# Reshaping a minibinder against PilT

Our starting design was a helical minibinder of 83 residues, set against the bacterial twitching motility protein PilT.

Target: MRLLLDTQVFLWMVAGSHRMPGALRERVCARDVSVWLSAASVWELAIKQGLGRIDLPGPAAEFAIAERTRHRITALPIDEAAIAHLPKLPDIHSDPFDRLLVCQAIEHELTLVSADRILRRYPIKTLWAGEES

Starting binder: MSEEEILEELRRSLGRMSLEQLKRFDEQMYRAEKRIQRRIDDSDGENREENIKLLARYFRASMILNFRIDRVKRERERRRRRR

Co-folded model of the target and the binder:
């Protein structure tokens, strides 16, 4: 199984928050599962931290790189092939970071791990609390 | 009182709490978050937007709390290993 974490799930995972269901955490941590964190999520954290909208234990980019490395999460760069999907997405919502993650999930055939029910409306596989789309 | 002043008071309060108190506070926060989320799911437009903003504040506070809990757990683990 090949998973792409959204930004919020990444934060819950690395903080050890029980807001991420235990069954989902076990699946994400399974040995036969590959997990990615997008550069878009790292950028989102940096922007939100600079705007005072999130509190992290250190500078966002350094924090995200250290924590994803510690959790053996692979970095996913933003590639132009993924971006090319943007104009083809239905107009479901306006969050540019989420829409880019959807594009990356399409391009790289990843299952997007997110609590956000709106993302289930996109033509992608999603995962939350054992539910697959 | 500004949001930054509220969060700074939160940090001071969390610094005085035991791990058990921190976990209990986290459970209380999570229950509040779930209630707010239900209101968002059931709400009309005006109350929905207000509740979305409130949930964002809870998310910010919950990150402070969860990283504090994680740090205290790591410190307890280190002390046990040294004995």
């Amino acid at each position: 199984m090949r998973l792409l974490l959204d930004t919020q799930v990444f934060l819950w995972m690395v903080a050890g928050s029980h807001r991420m269901p235990g069954a989902l955490r076990e699946r994400v941590c399974a040995r036969d599962v590959s997990v990615w964190l997008s550069a878009a999520s790292v950028w989102e954290l940096a922007i939100k931290q600079g705007l005072g909208r999130i509190d992290l234990p250190g500078p966002a980019a350094e924090f995200a790189i250290a924590e994803r490395t510690r959790h053996r999460i692979t970095a996913l760069p933003i590639d132009e092939a993924a971006i090319a999907h943007l104009p083809k997405l239905p107009d479901i919502h306006s969050d540019p970071f989420d829409r880019l993650l959807v594009c990356q999930a399409i391009e790289h055939e990843l299952t997007l791990v997110s609590a956000d029910r709106i993302l289930r409306r996109y033509p992608i596989k999603t995962l939350w609390a054992g539910e697959e789309s | 009182m500004s949001e930054e002043e509220i969060l700074e008071e939160l940090r001071r309060s969390l610094g005085r709490m035991s791990l058990e108190q921190l976990k209990r506070f986290d459970e209380q926060m999570y229950r509040a978050e779930k209630r707010i989320q239900r209101r968002i799911d059931d709400s009309d437009g005006e109350n929905r937007e207000e509740n979305i903003k409130l949930l964002a504040r809870y998310f910010r506070a919950s990150m402070i709390l969860n990283f504090r809990i994680d740090r205290v757990k790591r410190e307890r683990e280190r002390r046990r290993r040294r004995r």

Binder helix 3 lay across the site, with F59, M63 and F67 on a largely hydrophobic patch around the target's L11, V14, A15 and I54. On one flank, binder D26, Y30 and E33 of helix 2 met the target's H18–R19 loop. On the other, binder R11 and R60 paired with target D55.

All structures and outcomes here were computed, and experiments might disagree. Each variant was compared with its parent, the best design up to that point. Mutations always refer to the binder.

## 1. I52→R + R60→D

In helix 3, I52 had no steady contact, while R60 touched the target's G52, R53 and D55. The variant gained predicted affinity and became the parent.

R52 formed a salt bridge with target D116 and leaned on I118, while D60 paired with target K48. Helix 1 also engaged, bringing E3 and L7 against target R53, and R11 to the target's G52 backbone. Better charge matching was a plausible reason, though the credit was shared.

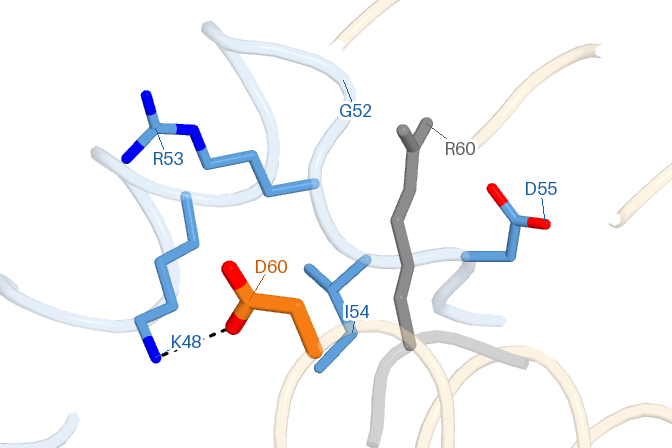
R60→D near target K48, R53 and D55, with the old side chain gray, the new one orange and target residues blue. Each close-up shows one of several predicted models, with close polar atoms joined by dashes; only those that persist from model to model count as bonds in the text.

## 2. E3→A + M63→Y

E3 paired with target R53, and M63 rested on target L11 and I54. No appreciable effect on affinity was expected, and the parent stayed.

A3 gave up the salt bridge. Y63 kept methionine's partners, reached target W12 and hydrogen-bonded to Q8. Gain and loss may have cancelled, or both may have been minor.

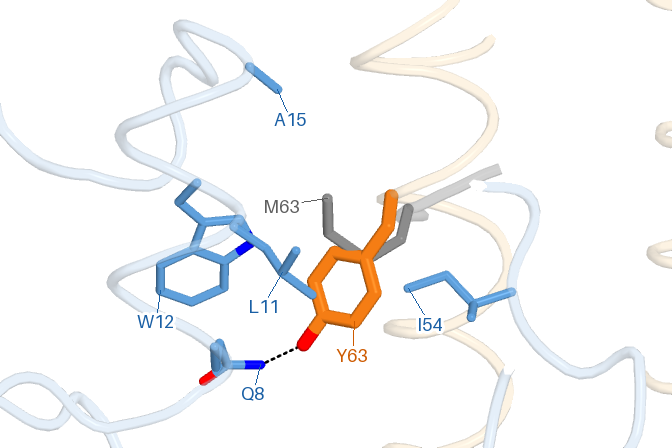
M63→Y among target Q8, L11, W12 and I54.

## 3. M63→S + N66→E

M63 covered target L11 and I54, and nearby N66 hydrogen-bonded to target S17. What this pair produced was weaker predicted binding, and it was dropped.

E66 kept the hydrogen bond and added a salt bridge with target R19. But little S63 only grazed target Q8 and L11, and F67 left target A15. Looser packing may have outweighed the new bridge, though neither mutation was tested alone.

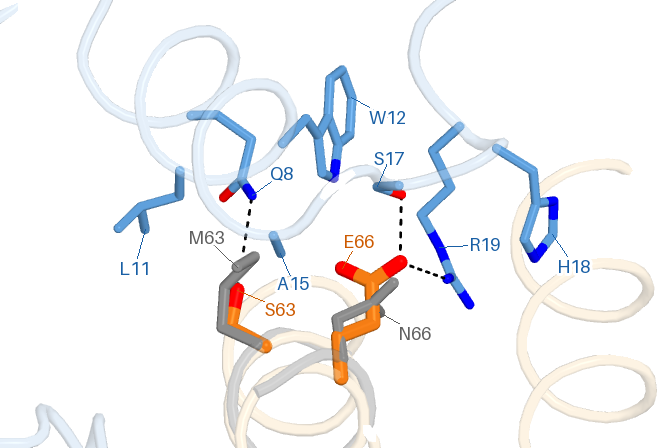
N66→E and M63→S near target Q8, L11, S17 and R19.

## 4. R11→A + Q37→K

R11, in helix 1, held the target's D55 and G52 backbone, while Q37, in helix 2, brushed target R117. In this variant, the modelled interaction was greatly weakened, so the parent stood.

Neither new residue made steady contact, and E3 and L7 let go of target R53. Helix 1 may have lost an anchor, and lysine near the target's arginine may have added repulsion.

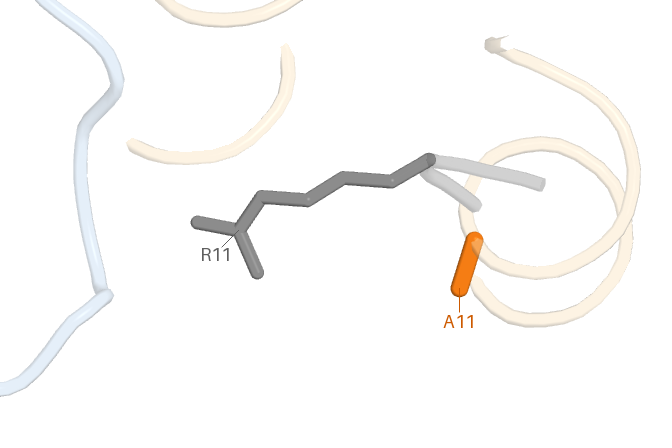
R11→A, with the old binder laid onto the new pose and no target residue close enough to draw.

## 5. N66→E + D70→N

N66 hydrogen-bonded to target S17, and D70, a turn further along, scarcely reached target A15. The variant was predicted to bind more strongly, and both mutations were carried forward.

E66 again bridged to target R19 while holding S17, and N70 hydrogen-bonded to the target's A15 backbone. An amide can donate a hydrogen bond where a carboxylate cannot, so both substitutions plausibly suited this polar edge.

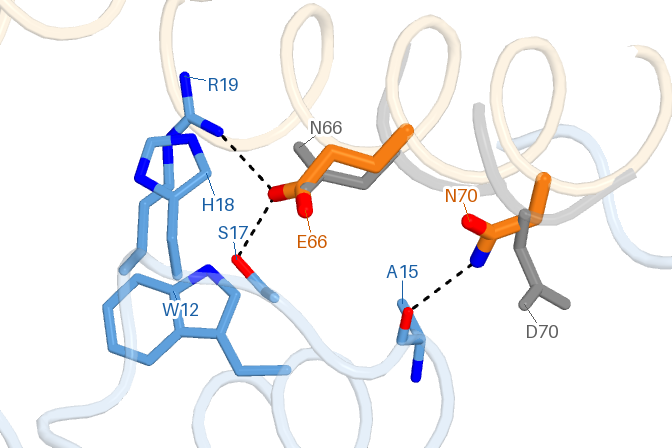
N66→E and D70→N beside target A15, S17 and R19.

## 6. Y30→H + F67→S

Y30 lay against target H18 and R19, while F67 nestled among target L11, V14, A15, L56 and F63. The variant lost a great deal of predicted affinity and was discarded.

No reliable placement emerged, so there were no new contacts to read. Serine could hardly replace a ring in that hydrophobic pocket, but the smaller, more polar H30 may also have mattered.

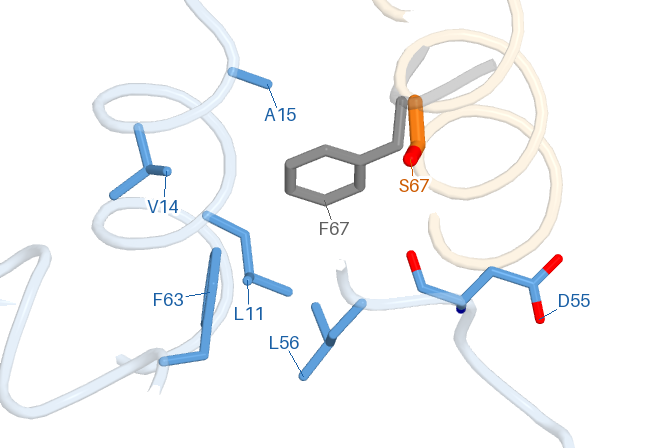
F67→S near target L11, V14, L56 and F63, with the variant laid onto the parent's pose.

## 7. R52→L + S62→D

R52 engaged target D116 and I118, and S62 just skimmed target R19. The expected effect on affinity was strongly detrimental, and the parent remained.

L52 touched target H93 and I118 but could form no salt bridge. D62 bonded to target W12 and R19, yet D26 and Y30 lost target H18, and F59 lost target W12. The missing charge pair and the rearranged contacts were both suspects.

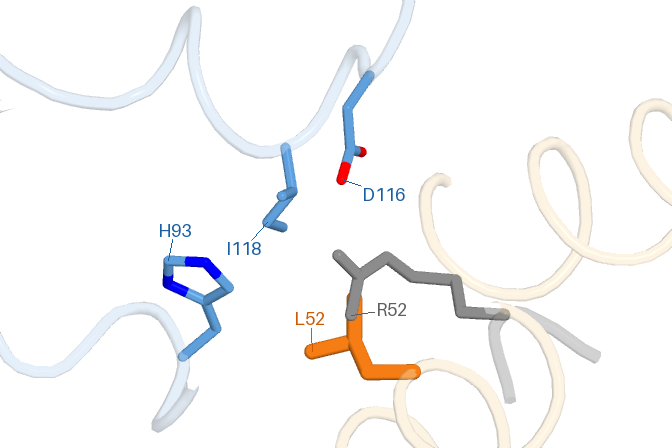
R52→L near target H93, D116 and I118.

## 8. E33→R + S62→A

E33 formed a salt bridge with target R19, which S62 touched only lightly. The result was far weaker predicted binding, and neither change was kept.

The binder's position became too uncertain to assign contacts. Putting arginine opposite arginine probably turned attraction into repulsion, although alanine's part was not isolated.

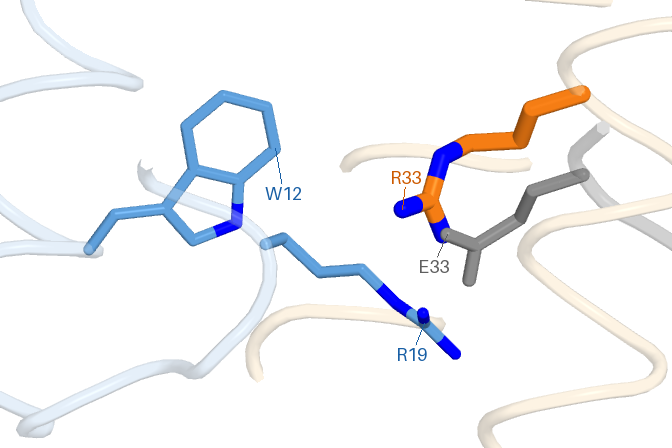
E33→R near target W12 and R19.

## 9. R52→L + F59→I

R52 paired with target D116, and F59 lay on target Q8 and W12. The computed interaction was severely weakened, and the variant was set aside.

The binder shifted. L52 met target R117 and I118, I59 touched target Q8, W12 and A115, and helix 1 lost its hold on target G52 and R53. The broken D116 bridge was again a candidate, as was trading a flat ring for a branched chain.

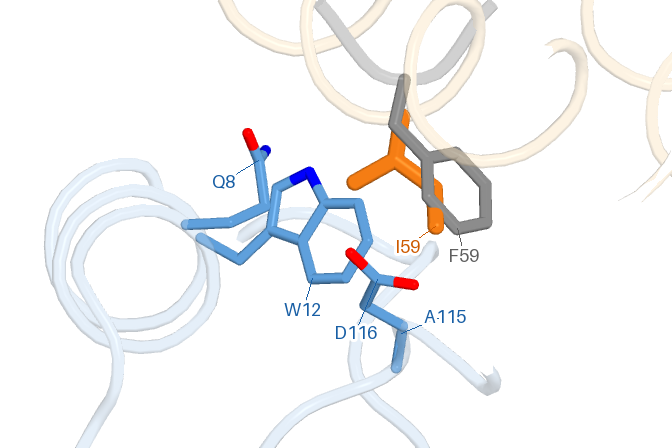
F59→I near target Q8, W12 and A115, with the old binder laid onto the new pose.

## 10. R11→Q + M63→F

R11 gripped the target's G52 backbone and D55, while M63 sat on target L11. The variant was expected to bind less strongly, so the parent stayed.

The new phenylalanine spread over target L11, A15, I54 and L56, but F67 lost the target's F63. Q11 made no steady contact, and E3 and L7 left target R53. Extra packing apparently failed to offset these losses.

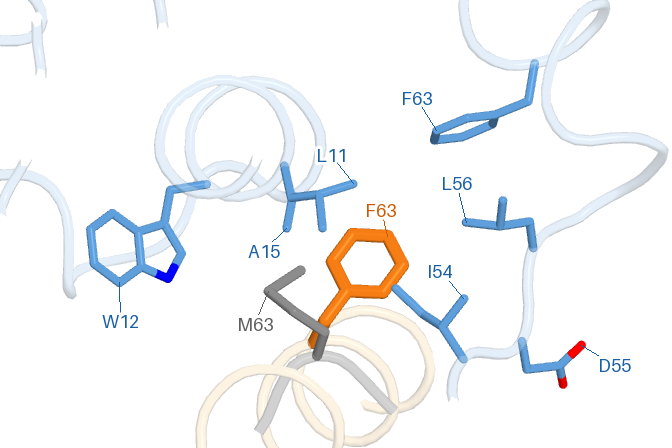
M63→F among target L11, A15, I54 and L56.

## 11. R52→H + F67→W

R52 bridged to target D116, and F67 occupied the hydrophobic pocket. The variant lost much of its predicted affinity and went no further.

H52 still hydrogen-bonded to target D116, but histidine is mostly uncharged. W67 kept target V14, A15 and F63 and bonded to the D55 backbone, while losing L11 and L56. A poorer fit, the lost charge or both could have been responsible.

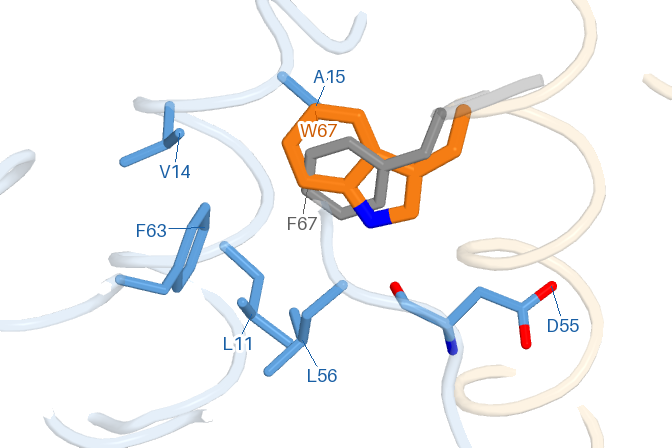
F67→W near target L11, V14, A15, D55 and F63.

## 12. R48→E + I64→T

In helix 3, R48 sat near the similarly charged target R121, and I64 leaned on target D55. The predicted effect on affinity was beneficial, making this the new parent.

E48 only brushed target I118 and R121, so its contribution may have been relief from repulsion. T64 stayed against target D55 and added a hydrogen bond to its backbone. The gain came even though helix 1 lost its contacts with target G52 and R53.

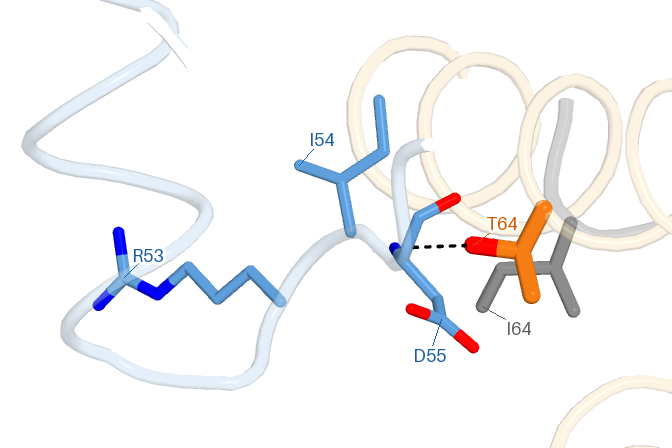
I64→T beside target R53, I54 and D55.

## 13. Y30→E + F67→E

Y30 covered target H18 and R19, and F67 filled its pocket, now touching target P57 too. This pair produced much weaker modelled binding and was rejected.

No dependable arrangement was found. Burying a carboxylate among hydrophobic residues is costly, which made E67 a likely cause, but Y30's ring had vanished as well.

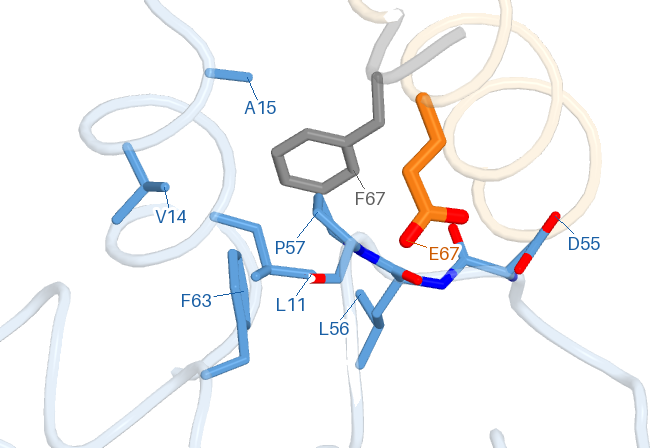
F67→E near target L11, V14, P57 and F63, with the variant laid onto the parent's pose.

## 14. E33→D + E66→D

Both glutamates formed salt bridges with target R19, and E66 also held target S17. In this variant, the predicted interaction was weakened, and the glutamates stayed.

D66 kept both bonds but no longer packed against target S17, while D33 lost steady contact altogether. The charges were unchanged, so shorter reach was the likely problem.

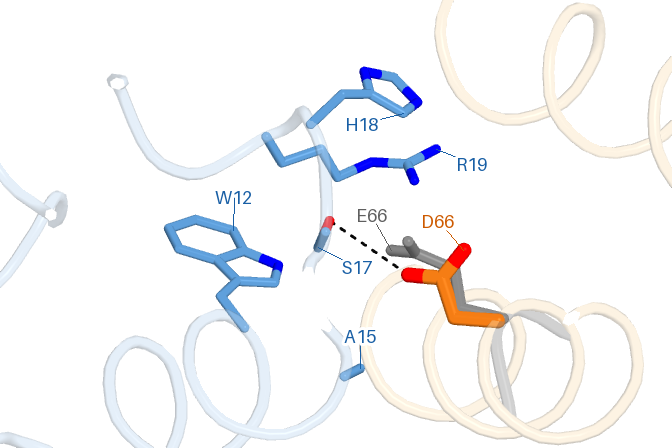
E66→D beside target S17 and R19.

## 15. G15→F + M63→S

G15, in a binder loop, had no steady contact, while M63 rested on target L11 and I54. The variant was predicted to bind about as strongly, and the parent was retained.

F15 merely grazed target D55. S63 hydrogen-bonded to target Q8, E48 bridged to target R121, and F59 lost target L11. Polar gains may have balanced the lost packing, so serine at 63 was not always accompanied by a penalty.

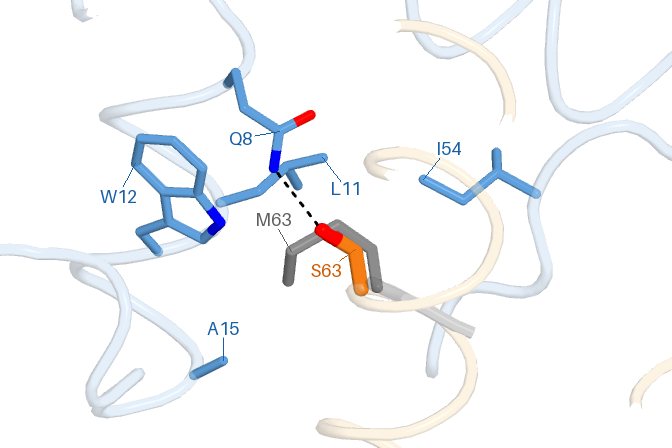
M63→S near target Q8, L11 and I54.

## 16. R52→Y + F67→V

R52 held target D116 and I118, and F67 spanned the pocket from target L11 to F63. The variant lost predicted affinity heavily and was not adopted.

The binder moved. Y52 kept target I118 and hydrogen-bonded to R121 but abandoned D116, while V67 reached only target L56. F59 lost target L11 and W12, and T64 its backbone bond. An underfilled pocket and a missing salt bridge probably both contributed.

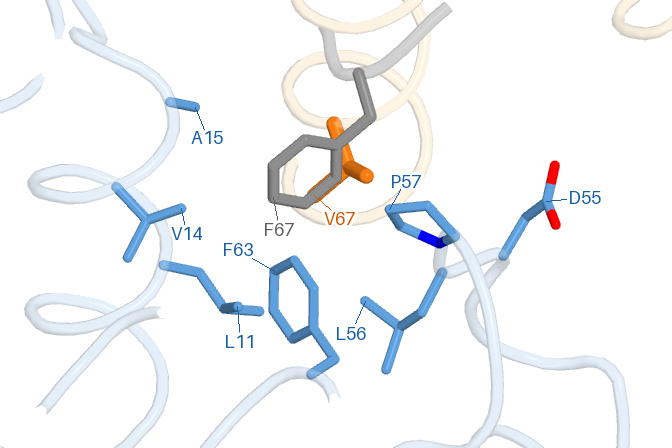
F67→V near target L11, V14, L56 and F63.

## What the target asked of a binder

The best design was variant 12, carrying R48→E + I52→R + R60→D + I64→T + N66→E + D70→N. Its predicted binding far exceeded that of the start, with a confidently modelled interface.

Final binder: MSEEEILEELRRSLGRMSLEQLKRFDEQMYRAEKRIQRRIDDSDGENEEENRKLLARYFDASMTLEFRINRVKRERERRRRRR

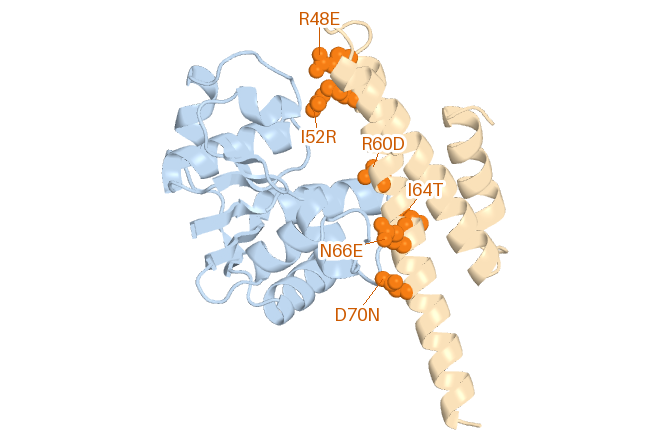
The final complex, with the target pale blue, the binder pale orange and side chains that differ from the start as orange spheres.

The predictions favored a hydrophobic center, with binder F67 in the pocket lined by target L11, V14, A15, L56, P57 and F63, and binder F59 on target Q8, L11 and W12. Position 63 was more forgiving.

Around that center, they favored matched charges: binder R52 for target D116, D60 for target K48, and an acid at 48 near target R121. The target's H18–R19 loop was best served by binder D26 and Y30, with the long glutamates E33 and E66 reaching R19. Binder T64 and N70 supplied hydrogen bonds to the target's backbone.

Mutations came in pairs, so individual blame remained an inference. Still, the predictions argued against replacing F67 or R52, shortening the glutamates, or facing target R19 with a positive charge. Variants lacking binder R11 also fared worse, although it was not among the final design's main contacts.